The starting design is an antibody Fv modelled against a DUF6876 domain-containing protein from the Bacteroidota/Chlorobiota group.

Target sequence: MNSAKEIKDNLNLFTGTEHYYQHPFGIMYTDGIKFLADSCACYWLIDAVASWQYDEKVKQEEFQVYKLKVNEDKSAILNIEDGNYNIIQTQEIDFTDFPLEEIQLWFTNNVLYLPSEH

Starting design: VH: EVQLVQSGAEVKKPGASVKVSCKASGYSFTQYVIHWVRQAPGQGLEWIGYIAPHNGITTYARKFQGRVTMTADTSTSTVYMELSSLRSEDTAVYYCARYSFIGRYPFGYWGQGTLVTVSS VL: DVQVTQSPSSLSASVGDRVTITCRSSQSLSGDGVVANLSWYLHKPGKAPQLLIYEATKRASGVPDRFSGSGSGTDFTLTISSLQPEDFATYYCQQSSSLPLTFGQGTKVEIK

Backbone model:
Amino acid sequence: MNSAKEIKDNLNLFTGTEHYYQHPFGIMYTDGIKFLADSCACYWLIDAVASWQYDEKVKQEEFQVYKLKVNEDKSAILNIEDGNYNIIQTQEIDFTDFPLEEIQLWFTNNVLYLPSEH
Amino acid sequence: EVQLVQSGAEVKKPGASVKVSCKASGYSFTQYVIHWVRQAPGQGLEWIGYIAPHNGITTYARKFQGRVTMTADTSTSTVYMELSSLRSEDTAVYYCARYSFIGRYPFGYWGQGTLVTVSS
Amino acid sequence: DVQVTQSPSSLSASVGDRVTITCRSSQSLSGDGVVANLSWYLHKPGKAPQLLIYEATKRASGVPDRFSGSGSGTDFTLTISSLQPEDFATYYCQQSSSLPLTFGQGTKVEIK
């Protein structure tokens, strides 16, 4: 069992949040997102979500889905979807040490959270 | 190792512009935002704004709106801050920073600073 | 905008002294499960600022145990339990709850 599986298993334990954490760009995130950021060294992903709230197409969507997929060469793609599986923006990442092959995050009501926490 | 290396000191006259560069290395440039902060002589630290290199989005403090422009060149991993209509009170050391507001990066990564002197 | 105000503006202390610096924000930074996004920095002339404390109470990596942060809501404190010669600097609190990011005016710690 690799550490990626242990991280994924622990992510499923977050079914709600006791704390909200502030990002200075005006969004909040949950205990599950903080665990993800700590475990995967991915506070940059929270920064990315926060910055995308200033994009005209993204900010108009009440419910947003963030899908990160990491390629074998360590490049990655962050797709931003509306709640209907339409990609509205894409961020290409030249290199990342993100340890999971993929992750999905949800954003609504100014809060970034894991799907398991809704 | 994460490094932010800034351009050298500048001396400018009132009304001129200055463009300070900040070259990043040791990390994935498009994954992190870059902030700019300054300190005038005898004064505290003052936030100027940030740029997100991955989408070019910027936010500036109200005090600098209309006078500051931040850009990023992903091909050289370099951020630029240009301040126009310089005044004597713009004399300061200007820092770029990839510092963490959020837990994971307690070290904070700052450039070495660029002294900009505005004098008649 | 959220303003943060430090007290005192300066202080003189001897090596070994316990030093406390306070920071007050114009708006609550915590409550109802919200974690305070308040940081403390050390700044020496000619050097970049150094992060000491984040999230009000958490010590940054490599920062000695003598530094601690406390507080919630609008009132926050940085404590240096036993001042060392290298601790002469100006200390800043900084809020990251919202833009614009704002720093306290600084507290200069000088040796007697």

All structures and outcomes here are computed predictions, untested by experiment. Binder residues carry H: (heavy) or L: (light) and are numbered sequentially along each chain; target residues have no prefix.

The heavy chain rests H:Q31 and H:Y32 against W44, H:V33 against F25, H:H54 against W52, and its third loop against Y43. The light chain follows the stretch from H19 to F25, hydrogen bonding to its backbone. Each step is compared with the best design so far, the incumbent.

## Step 1: H:Q31R

Tighter or looser binding after H:Q31R? Far looser, the prediction says. In the first heavy loop, glutamine lies against W44 and I93 and hydrogen bonds to T96. The longer, charged arginine may not fit there, but it cannot be placed reliably enough to tell.

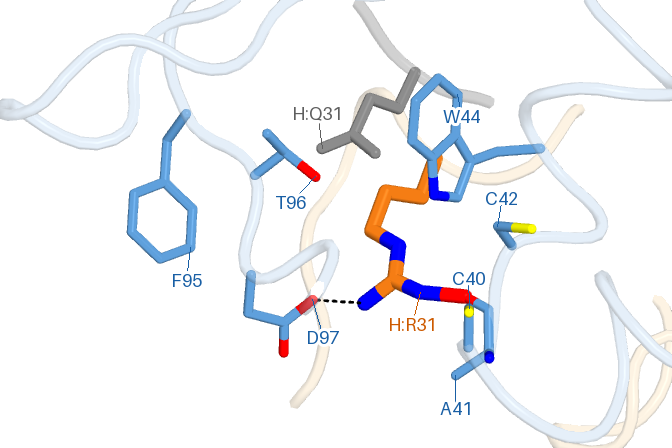
H:Q31R near W44, F95 and T96, with the old side chain gray, the new one orange and target residues blue. These views use one predicted model apiece and draw its polar contacts as dashes; the text goes by what most predictions agree on, which may be fewer bonds.

## Step 2: L:N37L

Can I order L:N37L without worrying about losing binding? No, predicted binding drops sharply. This asparagine in the first light loop hydrogen bonds to the backbone of Q22, which leucine's side chain cannot do. That is a plausible cause, although the variant's pose is uncertain.

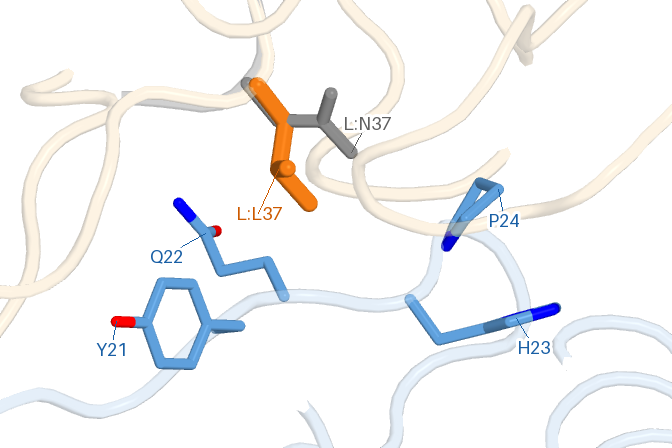
L:N37L laid onto the earlier pose, beside Y21, Q22, H23 and P24.

## Step 3: H:V33D

Could H:V33D cost the binder some grip? Yes, the modelled grip loosens. Valine sits against F25, whereas aspartate only grazes it, and a charge probably makes a poor neighbour for that ring. H:F101 gains contact with H23, but the first light loop loses hydrogen bonds to Y20 and Q22.

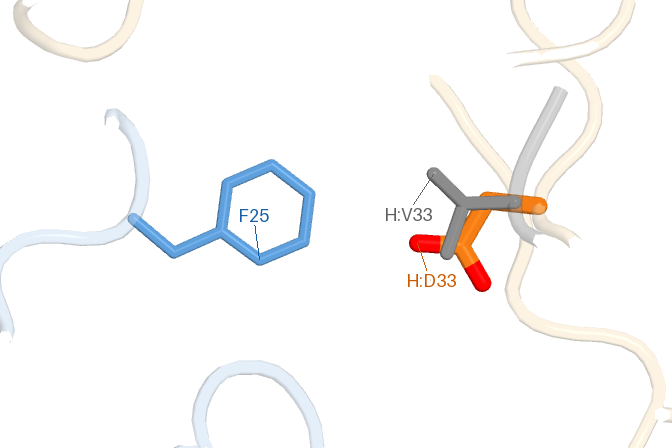
H:V33D beside F25.

## Step 4: H:I102M

What should we expect from H:I102M? Binding is computed to be comparable to the incumbent's. Isoleucine in the third heavy loop meets H23, Y29 and Y43, while methionine just brushes the tyrosines. That packing apparently matters little, and the edit is not kept.

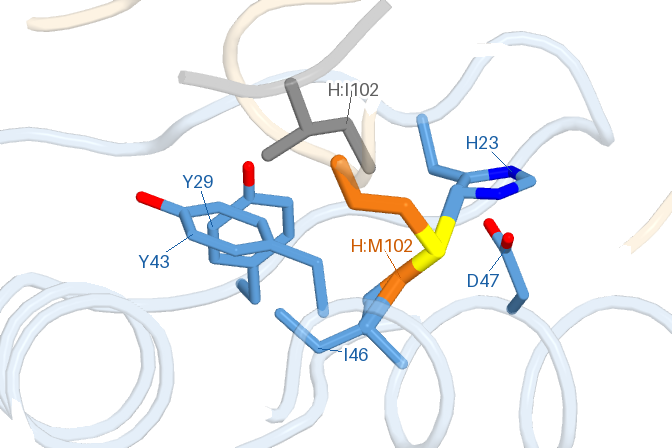
H:I102M among H23, Y29 and Y43.

## Step 5: H:Q31Y

Is H:Q31Y better, worse or equivalent? It gives a worse predicted binder. Tyrosine keeps the W44 contact and T96 hydrogen bond, and adds bonds to the backbone of F95 and D97. However, the I93 contact disappears, as does the salt bridge from L:E55 to K34. Those losses may outweigh the gains.

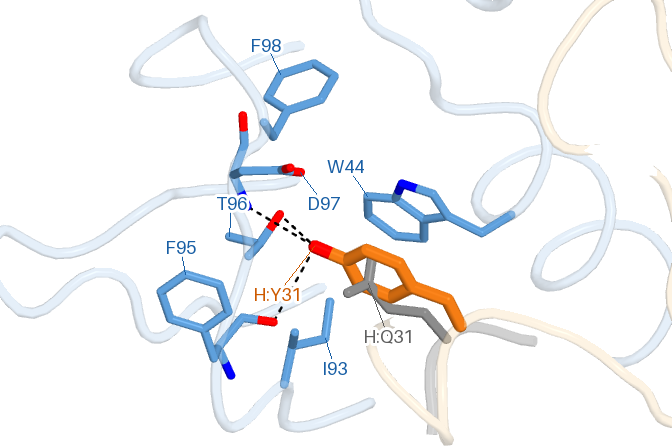
H:Q31Y with W44, I93, F95, T96 and D97.

## Step 6: H:R104P

Does H:R104P tighten or loosen binding? Predicted binding tightens, and this becomes the incumbent. Both residues lean on Y43 from the third heavy loop, and H:Q31 loses its T96 bond in this structure, so the contacts do not explain the gain. Shedding a long, charged side chain may help.

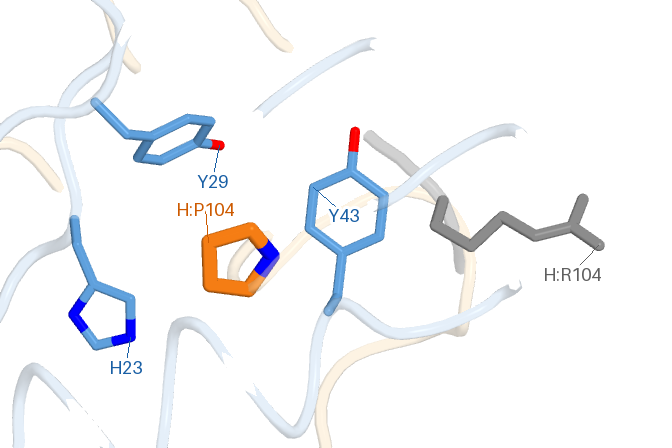
H:R104P near H23, Y29 and Y43, with the old binder laid onto the new pose.

## Step 7: H:V33I

Can I make H:V33I without sacrificing binding? Yes, binding is expected to improve greatly, and the edit is carried forward. Isoleucine keeps the F25 contact and also reaches D47, suggesting that its extra carbon fills spare room while staying nonpolar. H:N55 gains a hydrogen bond to S51, although H:H35 leaves F25, and L:L29 and L:V35 lose their backbone bonds to Q22.

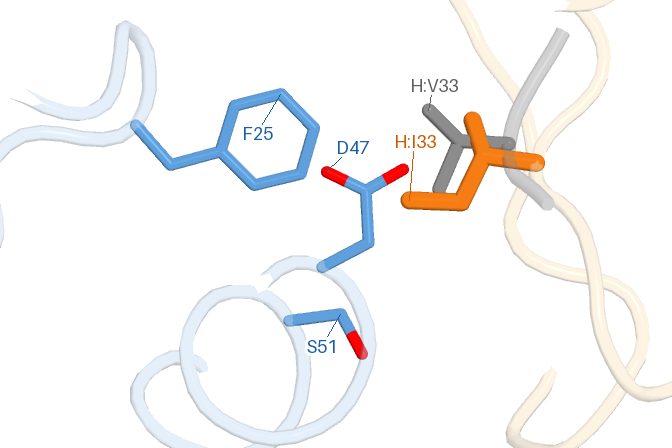
H:V33I with F25, D47 and S51.

## Step 8: H:Q31N

Might H:Q31N weaken the binder's hold? Yes, the computed hold weakens. The incumbent's glutamine touches W44 and I93 and again bonds to T96. Asparagine offers the same amide on a shorter arm and only skims this patch, so reach seems to matter.

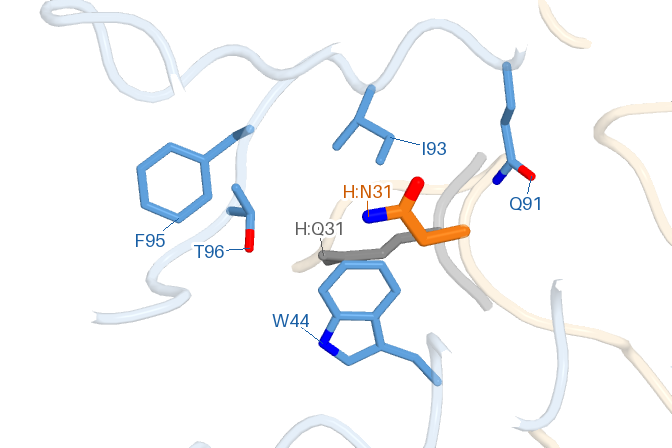
H:Q31N with W44, Q91, I93, F95 and T96.

## Step 9: H:P104G+L:D32E

How should H:P104G+L:D32E compare with the incumbent? Predicted binding is about the same, and neither edit is kept. Glycine gives up Y43, and glutamate in the first light loop gives up the aspartate residue's hydrogen bonds to H19 and Y20. Meanwhile H:Y105 meets Y29, and L:L29 and L:V35 regain their Q22 bonds, perhaps compensating. Proline looks dispensable, though the paired edit clouds that reading.

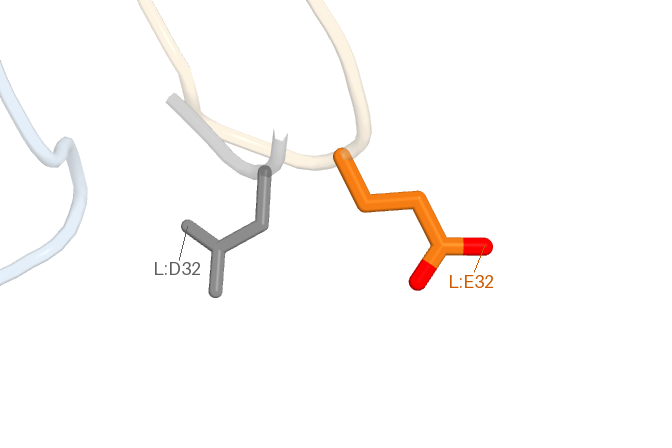
L:D32E, with the old binder laid onto the new pose and no target residue near enough to draw.

## Step 10: H:Y105F

Does H:Y105F make a better, worse or equivalent binder? A worse one, as modelled. Phenylalanine keeps this third-loop position against Y43 and adds A41. The missing hydroxyl presumably matters, but the contacts do not show why.

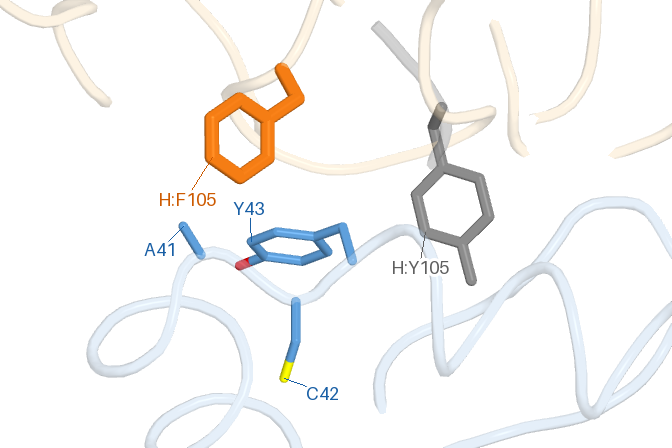
H:Y105F near A41, C42 and Y43, with the old binder laid onto the new pose.

## Step 11: H:A52N+H:Y105I

Tighter or looser with H:A52N+H:Y105I? Much looser, by prediction. In the second heavy loop, asparagine hydrogen bonds to S51, which alanine hardly reached. But H:H54 and H:N55 lose their own S51 bonds, and H:N55 leaves W52. Isoleucine also forfeits the tyrosine's contact with Y43, so either edit could be responsible.

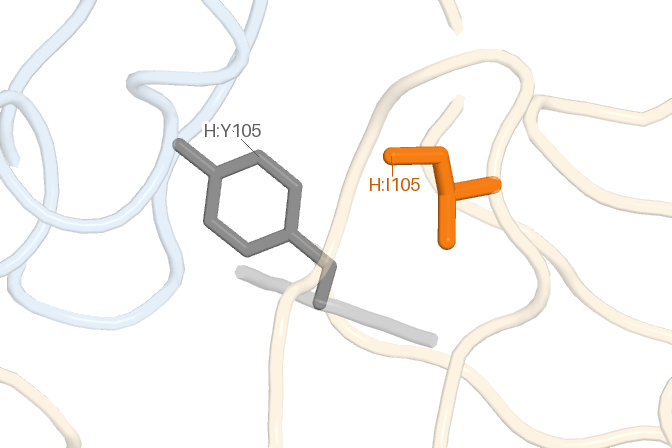
H:Y105I, with the old binder laid onto the new pose and no target residue within drawing range.

## Step 12: L:S96L+L:S97I

Can I order L:S96L+L:S97I without risking binding? No, binding is expected to fall. In the third light loop, leucine only brushes P24, as serine did, along with Q22. Isoleucine keeps the backbone bond to Q22 and adds packing there. These contacts neither explain the drop nor single out an edit.

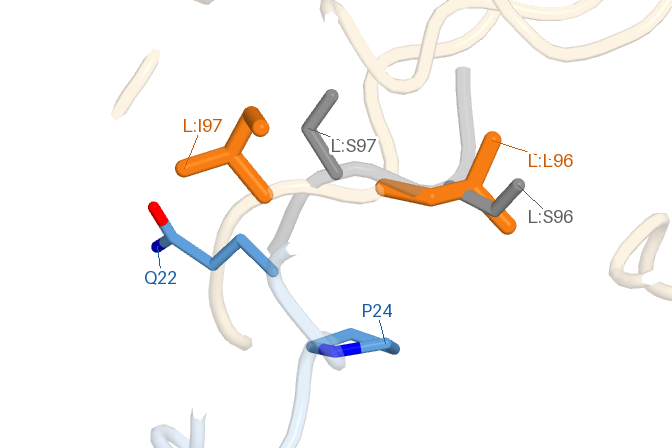
L:S96L+L:S97I beside Q22 and P24.

## Step 13: H:S28T+H:Q31G

Could H:S28T+H:Q31G cost some grip? Yes, the predicted grip loosens greatly. Threonine keeps serine's bond to the F95 backbone but loses the D94 bond and F95 packing. Glycine, lacking a side chain, abandons I93 and T96 and scarcely meets W44. That fits the earlier losses at H:Q31, though both edits may contribute.

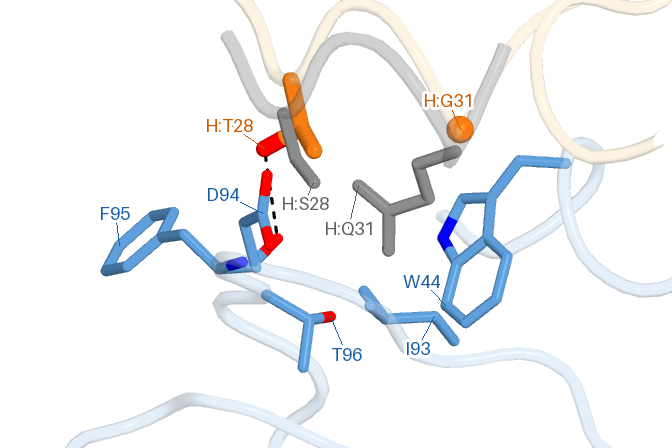
H:S28T+H:Q31G with W44 and I93 through T96.

## Step 14: H:H54F+L:S96T

What is the outlook for H:H54F+L:S96T? Computed binding improves, and both edits join the incumbent. Phenylalanine trades histidine's S51 hydrogen bond for packing against A48 and S51, retaining W52 and Q91. H:T30 also gains hydrogen bonds to D94. Threonine, like the serine it replaces, only grazes P24. The more hydrophobic ring is a tempting explanation, but neither edit is tested alone.

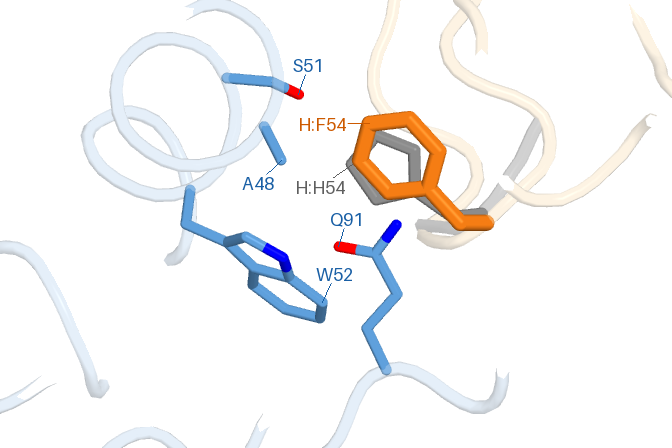
H:H54F among A48, S51, W52 and Q91.

## Step 15: H:Y27L

Better, worse or equivalent with H:Y27L? Equivalent in the prediction, so the incumbent stays. This first-loop tyrosine makes glancing contact with F95, and leucine has no lasting contact, suggesting a peripheral position. New contacts from H:F29 to D94 and L:V34 to Y21 bring no clear benefit.

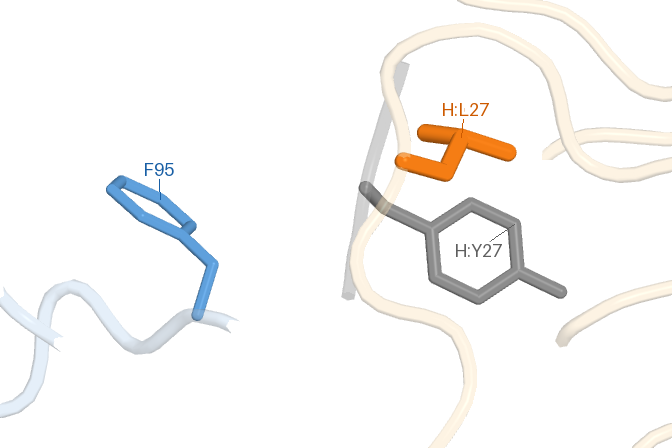
H:Y27L beside F95.

## Step 16: H:G103P

Is binding tighter or looser after H:G103P? Looser, as modelled. Both residues only skim Y43, but contacts shift elsewhere. H:Y50 gains S51, H:S28 swaps its bonds to the D94 side chain and F95 backbone for the D94 backbone, and H:T30 loses its bond to that backbone. Proline may restrict the third heavy loop and nudge the whole binder.

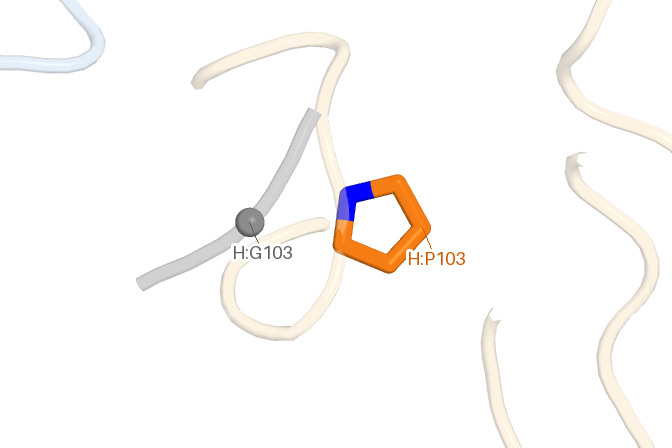
H:G103P, with the old binder laid onto the new pose and no target residue close enough to show.

## The final design

The best design carries H:V33I+H:H54F+H:R104P+L:S96T. It is predicted to bind far better than the start, with a confidently modelled interface.

Final sequence: VH: EVQLVQSGAEVKKPGASVKVSCKASGYSFTQYIIHWVRQAPGQGLEWIGYIAPFNGITTYARKFQGRVTMTADTSTSTVYMELSSLRSEDTAVYYCARYSFIGPYPFGYWGQGTLVTVSS VL: DVQVTQSPSSLSASVGDRVTITCRSSQSLSGDGVVANLSWYLHKPGKAPQLLIYEATKRASGVPDRFSGSGSGTDFTLTISSLQPEDFATYYCQQTSSLPLTFGQGTKVEIK

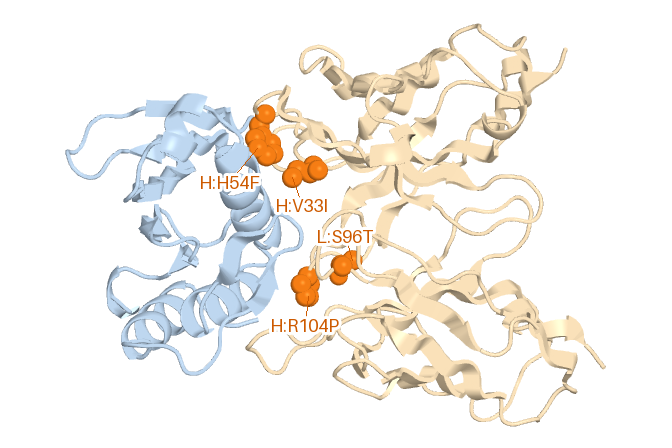
The final complex, with the target pale blue, the binder pale orange and side chains changed from the start as orange spheres.

## What this target wants

The predictions favor nonpolar side chains against the target's aromatic residues. The clearest case is H:I33 on F25, followed by H:P104 in place of arginine beside Y43. H:F54 against W52 fits the theme, although it arrives together with L:S96T.

They also favor polar groups with suitable reach: H:Q31 spanning W44, I93 and T96, and L:N37 bonding to the Q22 backbone. H:S28 and H:T30 add hydrogen bonds around D94, L:G33 and L:L99 pair with the target's backbone, and L:E55 meets K34.

The modelled losses argue against aspartate at H:33, leucine at L:37, proline at H:103, replacing H:Q31 or H:Y105, and bulky residues at L:96 and L:97 together. H:27 and H:102 appear more tolerant, each accepting the hydrophobic substitute tried.